# A nanobody against a bdelloid DED domain-containing protein

The target is a protein from bdelloid rotifers that contains a death effector domain (DED), and the sequence used here may cover just one domain of it. The site is a mostly helical surface with a hydrophobic center and a charged rim.

Target sequence: MDQNSLRLRTLLIDIGDKLSNDDRITLGFLLADDVPRRDLDTIARDKRTSMNIIWETLINRQKITPENVDYLILRLENIRRMDLVRQLKQYSSTVKSGNPVVKSSTSSDLFNRIDP

Starting nanobody (VHH): EVQVVESGGGLVQPGGSLRLSCAASGFTSSIHLKAMGWYRQAPGNQHERVAIIGGGGRTHYPDSVKGRFTISRDNAKNTGYLQMNSLKSEDTAVYYCAAIINRNGRLMYWGQGTQVTVSS

Backbone model:
Amino acid sequence: MDQNSLRLRTLLIDIGDKLSNDDRITLGFLLADDVPRRDLDTIARDKRTSMNIIWETLINRQKITPENVDYLILRLENIRRMDLVRQLKQYSSTVKSGNPVVKSSTSSDLFNRIDP
Amino acid sequence: EVQVVESGGGLVQPGGSLRLSCAASGFTSSIHLKAMGWYRQAPGNQHERVAIIGGGGRTHYPDSVKGRFTISRDNAKNTGYLQMNSLKSEDTAVYYCAAIINRNGRLMYWGQGTQVTVSS
């Protein structure tokens, strides 16, 4: 569980870096009920300001948690950032099921025995 | 069910003008229009926001259209408009209206799109 909080925040930093200024302004209109206007105005005034103040507000208000990012998925779908939606869904799948073991198709297949 | 319908697209010569309209409907008495925006997408490109207007009248435009495009809204009719002047061939795209309403917090609803073609 400590790992999932770190994974979520790392993911949110990356998502914030990929949002265009247009995305940030549009998303601000979608977040207006859940994020104080002061913080939204800060993002709108300076396109170089990090999205982290927004993310921490949403986490503190429990709109996003390490176990449930559906709130953000829905809003990224709304602004047509399906690449970011896919990234969040991959995170969500990993958290719920753990990381699957990546199997290499090389070298390991030679050890199967059929006969005594 | 919320509906968003665009109109006013068509073929226009470079330097010409078009006015797009967007009608949002299907609201209950507790659902209100919070913002309205216009987006466009040309083949092979990601969508681009070209204008958005909030309930207080605050507008935002990217540099590519600033000074040429003007968004407005009529709150009594839940209708938005995009006035497009000095059109260029690079403005050719499908234009989508999006309405932000107070449903499930705030969510955005998209229209079907209207084609704008700027060609000689």

All structures and binding effects described here are predictions, and none has been measured. Numbering runs sequentially along each chain and follows no antibody scheme.

Target Phe29 lies at the center, surrounded by binder Ala35 from CDR1, Ile52 and His60 from CDR2, and Ile100 from CDR3. On the rim, binder Arg49, Arg58 and Arg106 pair with target Asp22, Asp41 and Asp33, respectively. CDR3 and the framework also meet the target's stretch from Leu74 to Arg80. Each round mutates the best design so far, the incumbent, and is judged against it.

## CDR2 and CDR3 around the hydrophobic center

In round 1, H60W is predicted to be very harmful. Binder His60 rests against target Ile25 and Phe29, and with tryptophan there the nanobody cannot be placed reliably. The double ring may be too large for the space, though there is no trustworthy structure to confirm it.

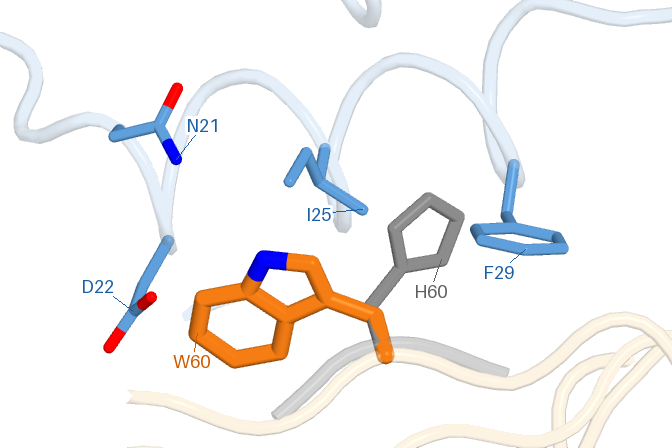
H60W is laid onto the earlier design's pose near target Asn21, Asp22, Ile25 and Phe29, with the old side chain in gray, the new one in orange and target residues in blue. Only one of the repeated predictions is pictured each time, with dashes for its possible hydrogen bonds; the description keeps to bonds found in a majority of the models.

Round 2 tries G105K, which is expected to hurt. Binder Gly105, in CDR3, only grazes target Asp33 and Arg75, and the lysine variant has no dependable binding geometry. Glycine allows backbone angles that other residues resist, so the loop may rely on it for its shape.

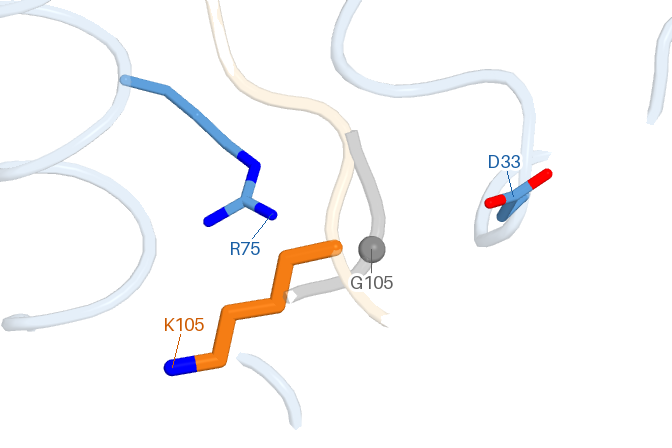
G105K is laid onto the earlier design's pose beside target Asp33 and Arg75.

I100Y, in round 3, is computed to be unfavorable. Binder Ile100 sits on target Phe29 and Leu30, and the tyrosine leaves the complex uncertain. A long aromatic side chain with a polar tip plausibly fits this nonpolar spot poorly.

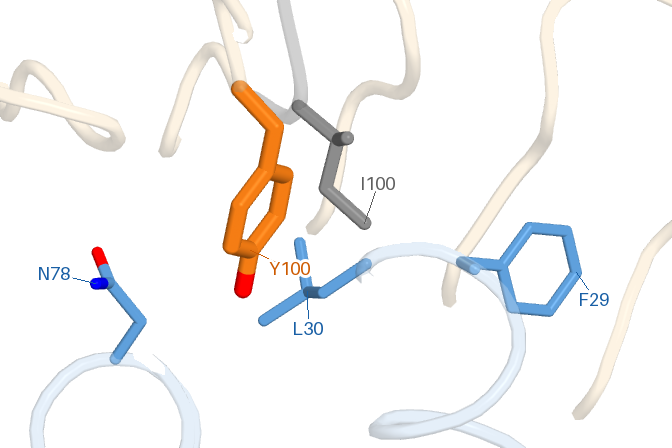
I100Y is shown with target Phe29, Leu30 and Asn78.

With I100L in round 4, the design is expected to be a much weaker binder. Again no convincing arrangement replaces the packing against target Phe29 and Leu30. Leucine has the same volume as isoleucine but branches one carbon farther out, which suggests that shape matters here as well as hydrophobicity.

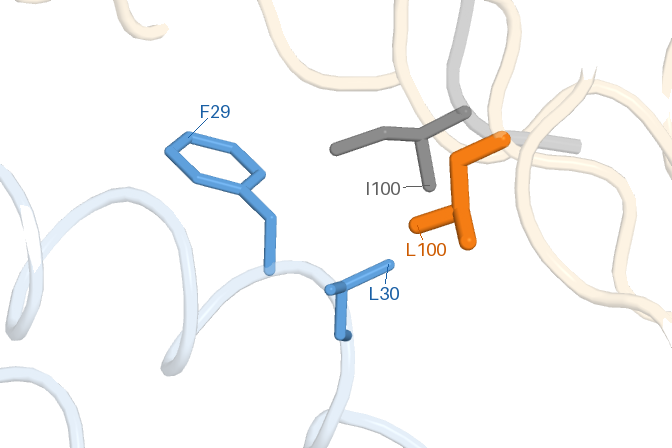
I100L appears next to target Phe29 and Leu30.

## CDR3 near target Asp33 and Arg75

Round 5 makes G105D, and it is predicted to be harmful. Where glycine hardly engaged the target, binder Asp105 forms a backbone hydrogen bond to target Arg75, and binder Leu107 picks up target Asn78. However, binder Asn104 and Arg106 lose their own backbone bonds to Arg75, and Arg106 leaves target Leu30. The loop seems to pay for its new contacts with better ones.

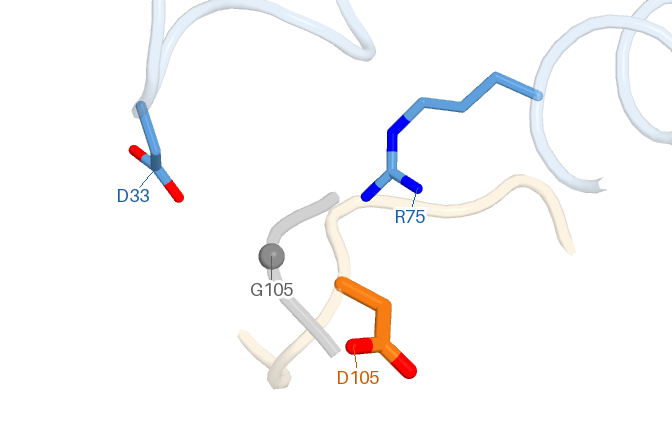
G105D is drawn with target Asp33 and Arg75.

Round 6 makes N102K, and it is predicted to be helpful. Binder Asn102 has no lasting contact, whereas the longer, positively charged lysine lies against target Asp33 and forms a salt bridge. That pairing apparently outweighs the loss of the backbone bond from binder Asn104 to target Arg75. This variant replaces the starting design as the incumbent.

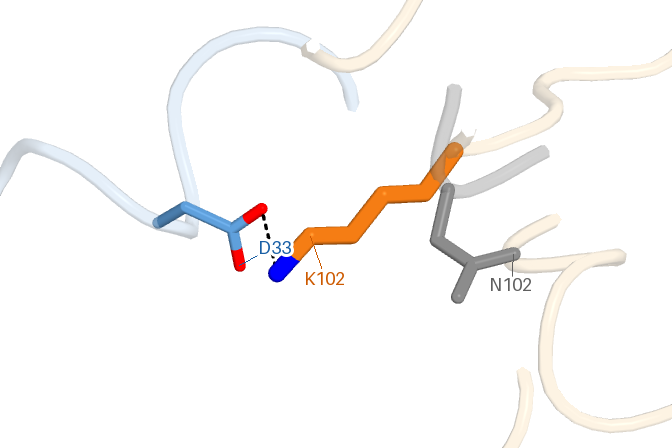
N102K is drawn with target Asp33.

## The loops around target Phe29

A35F+K102R, in round 7, is computed to be strongly unfavorable. Binder Phe35 still meets target Phe29, and binder Arg102 keeps the bridge to target Asp33. The losses lie elsewhere: binder Arg58 parts from target Asp41, binder His60 from target Phe29, and binder Arg106 gives up its backbone bond to target Arg75. A bulky ring replacing a methyl group could wedge the surfaces apart, but neither mutation is tested alone.

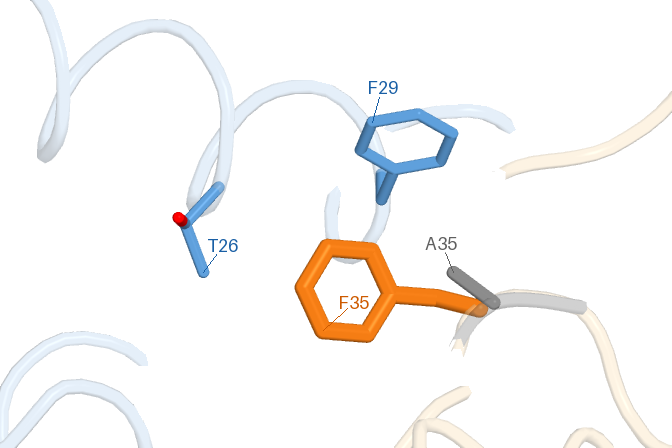
A35F is shown with target Thr26 and Phe29, the old binder laid onto the new pose.

Round 8 brings G55R+I100V, a pair that is expected to help. Binder Val100 keeps the packing on target Phe29 and Leu30, retaining isoleucine's beta branch with one carbon fewer. Binder position 55, in CDR2, has no persistent contact as either glycine or arginine. The contacts do not explain the gain or say which mutation supplies it, and both pass into the incumbent.

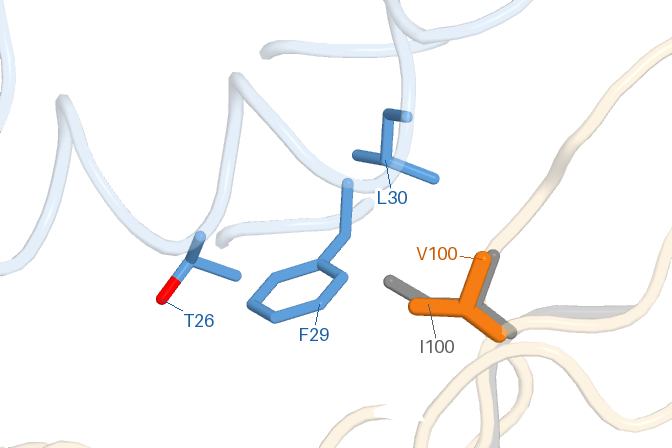
I100V is seen with target Thr26, Phe29 and Leu30.

The H60F variant of round 9 is expected to be a weaker binder. Phenylalanine touches target Ile25 and Phe29 just as histidine does, so the contacts offer no clear cause. Histidine's smaller ring or its polar nitrogens may suit this position better.

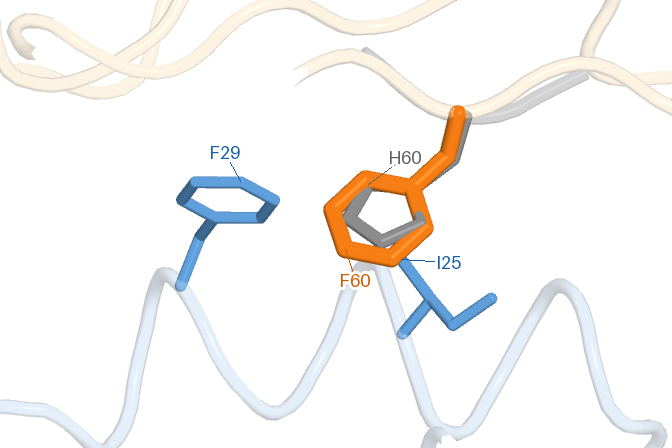
H60F is shown beside target Ile25 and Phe29.

In round 10, H60I+R106H is expected to hurt badly. Binder Ile60 holds on to target Ile25 but misses Phe29. Binder His106 still lies against target Leu30, Ala32 and Asp33, but a hydrogen bond replaces the Asp33 salt bridge, and arginine's hydrogen bonds to the target's Phe29 backbone and Arg75 disappear. Binder Lys102 also stops packing against Asp33. New packing of binder Tyr39 on target Thr26 and binder Met108 on target Leu30 seems not to compensate. Either mutation, or both, could be responsible.

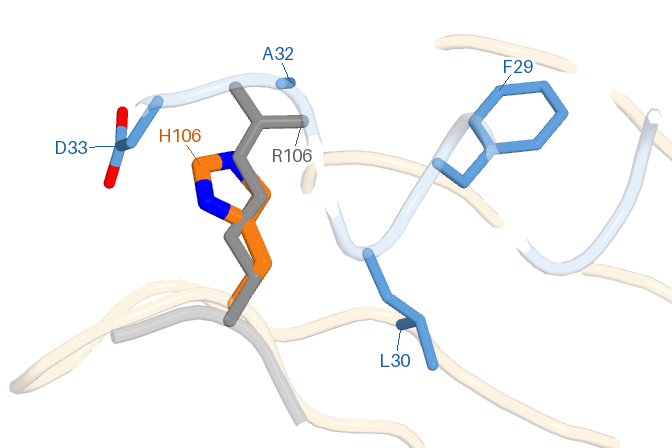
R106H is shown among target Phe29, Leu30, Ala32 and Asp33.

## The charged rim

G56D, in round 11, is computed to be favorable. Binder Gly56 has no stable partner, while aspartate reaches from CDR2 to form a salt bridge with target Arg37. The binder's other salt bridges all involve acidic target residues, and this one probably helps by matching a basic residue without disturbing the center. Asp56 joins the incumbent.

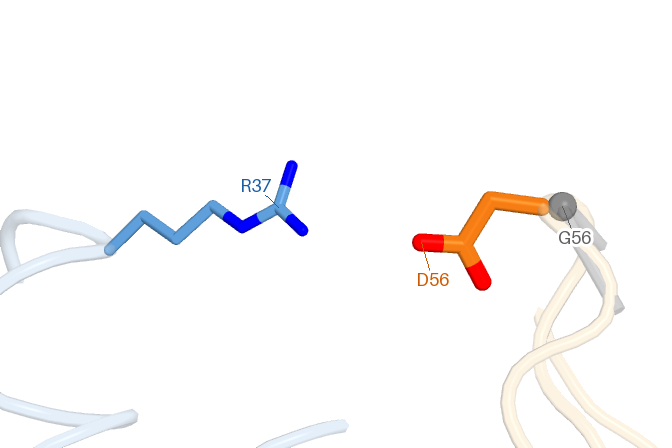
G56D is shown with target Arg37.

Round 12 combines H60K+R106H and is predicted to be very harmful. Binder Lys60, like isoleucine before it, reaches target Ile25 but not Phe29. Binder His106 again exchanges the salt bridge to target Asp33 for a hydrogen bond and drops the bonds to target Phe29 and Arg75. Among smaller rearrangements, binder Tyr39 takes over from binder Arg49 in bonding to target Thr26. Both His106 variants also alter position 60, so the blame cannot be divided.

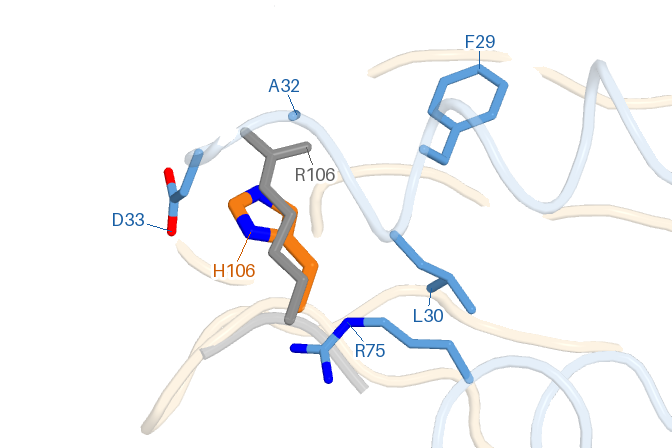
R106H appears with target Phe29, Leu30, Ala32, Asp33 and Arg75.

## CDR1 at the center

For A35I in round 13, the effect is computed to be highly unfavorable. Binder Ala35 puts its methyl group directly against target Phe29, and the isoleucine variant yields no reliable complex. Together with the variant carrying Phe35, this suggests there is room for only a small side chain.

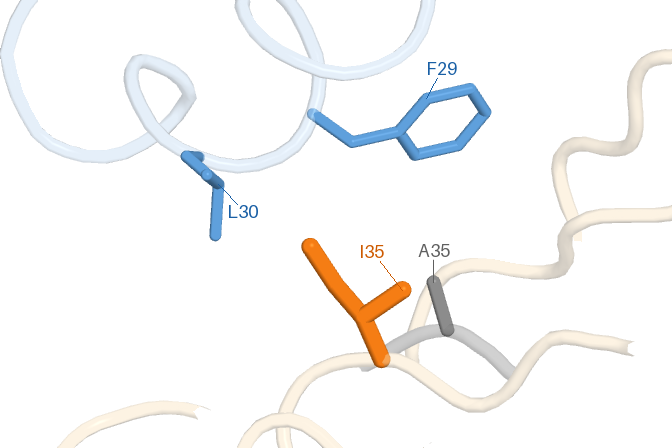
A35I is drawn next to target Phe29 and Leu30.

## The CDR3 backbone

Round 14 introduces G105T, which is expected to hurt considerably. Threonine only brushes target Leu74 and Arg75, adding little to glycine's marginal contact, while neighboring binder Arg106 loses its backbone bond to Arg75. Positive, negative and neutral replacements all fare worse than glycine, which points to backbone shape more than charge.

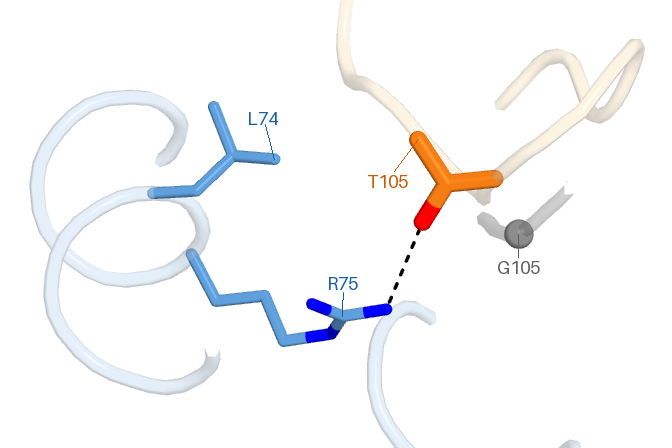
G105T is seen beside target Leu74 and Arg75.

With R106P, the round 15 design is expected to be a far weaker binder. Proline retains packing against target Leu30 and Asp33, but it has neither a charge nor a backbone NH. The Asp33 salt bridge and the hydrogen bonds to target Phe29 and Arg75 all go, and binder His60 slips off Phe29. Those polar contacts likely account for much of arginine's value, although proline may also distort the loop.

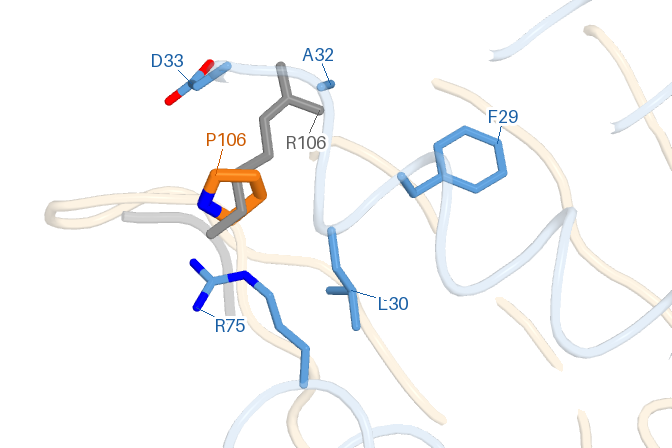
R106P is shown with target Phe29, Leu30, Ala32, Asp33 and Arg75.

## CDR2 and CDR3 on either side of the center

G54T, in round 16, is predicted to be very harmful. Binder position 54 only skims target Phe29 with either residue, yet binder Ala35 now loses Phe29 and binder Asp56 loses its bridge to target Arg37. Framework contacts also rearrange around target Asp22 and Thr26. A branched residue probably reshapes CDR2 enough to change how the nanobody sits.

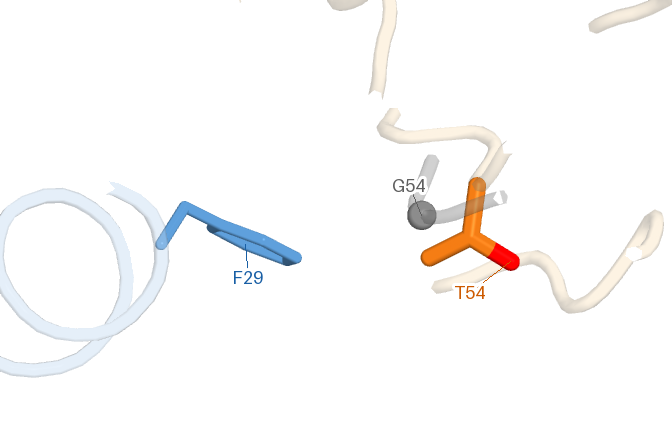
G54T is drawn near target Phe29.

In round 17, L107S is computed to be unfavorable. Binder Leu107 leans on target Leu74 and Arg75, whereas serine makes only glancing contact with target Leu30 and Asn78. The backbone bond from binder Arg106 to target Arg75 is lost too, while framework contacts shift around target Asp22, Ile25 and Thr26. Leucine's nonpolar bulk may hold this part of CDR3 against the helix.

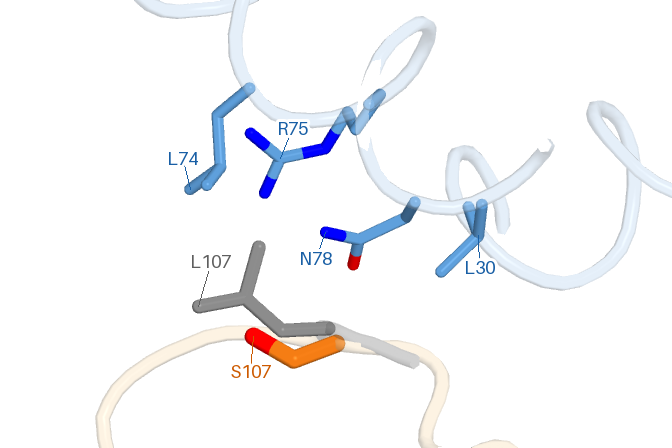
L107S appears with target Leu30, Leu74, Arg75 and Asn78.

K102H, the mutation of round 18, is expected to hurt greatly. Histidine is shorter than lysine and mostly neutral, and it keeps neither the packing nor the salt bridge with target Asp33. The nanobody shifts, gaining framework contacts with target Asp23, Thr26 and Arg80. Meanwhile binder Val100 leaves target Phe29, and binder Arg106 loses target Leu30 and the Phe29 backbone. Lys102 may therefore help keep CDR3 in register.

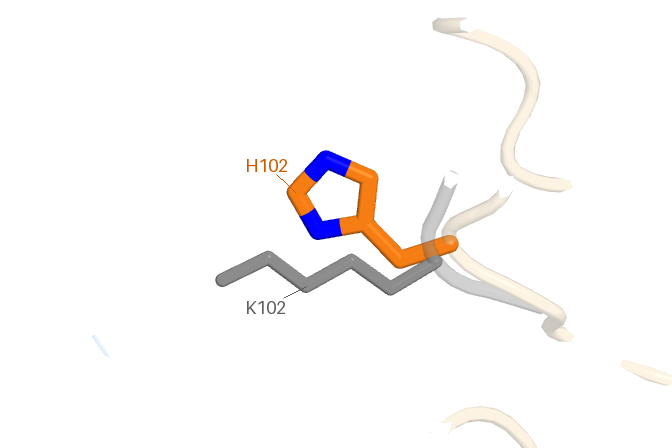
K102H is shown with the old binder laid onto the new pose and no target residue near enough to draw.

## The whole interface

The best design is the incumbent from round 11, carrying G55R+G56D+I100V+N102K. It is expected to be a much stronger binder than the start, and its interface is modelled with confidence.

Final sequence: EVQVVESGGGLVQPGGSLRLSCAASGFTSSIHLKAMGWYRQAPGNQHERVAIIGRDGRTHYPDSVKGRFTISRDNAKNTGYLQMNSLKSEDTAVYYCAAVIKRNGRLMYWGQGTQVTVSS

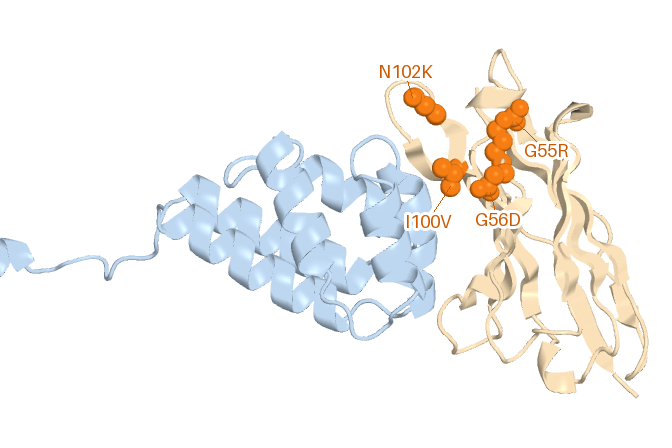
The final complex has the target in pale blue and the binder in pale orange, with side chains that differ from the start as orange spheres.

The predictions favor a close fit around target Phe29 and Leu30: a small alanine at binder position 35, histidine at 60, and a beta-branched valine or isoleucine at 100. Binder Ile52 completes this cluster but is not varied. Every variant with extra bulk at 35, 60 or 100 is predicted to bind more weakly, as is the one with leucine at 100.

On the rim, they favor complementary charges with enough reach, namely binder Lys102 and Arg106 at target Asp33 and binder Asp56 at target Arg37. Binder Arg49 and Arg58 pair with target Asp22 and Asp41, though their worth is untested, and the separate contribution of binder Arg55 is unknown. Along target Leu74 to Arg80, the preference is for nonpolar leucine over serine at binder position 107, beside the unvaried Met108 and Trp110.

The predictions also favor keeping binder Gly54 and Gly105. Both hardly touch the target and might look free to change, yet the replacements tried cost contacts elsewhere or leave the complex uncertain. The changes to avoid are those that crowd target Phe29, remove the positive charges facing target Asp33, or put side chains on these two glycines.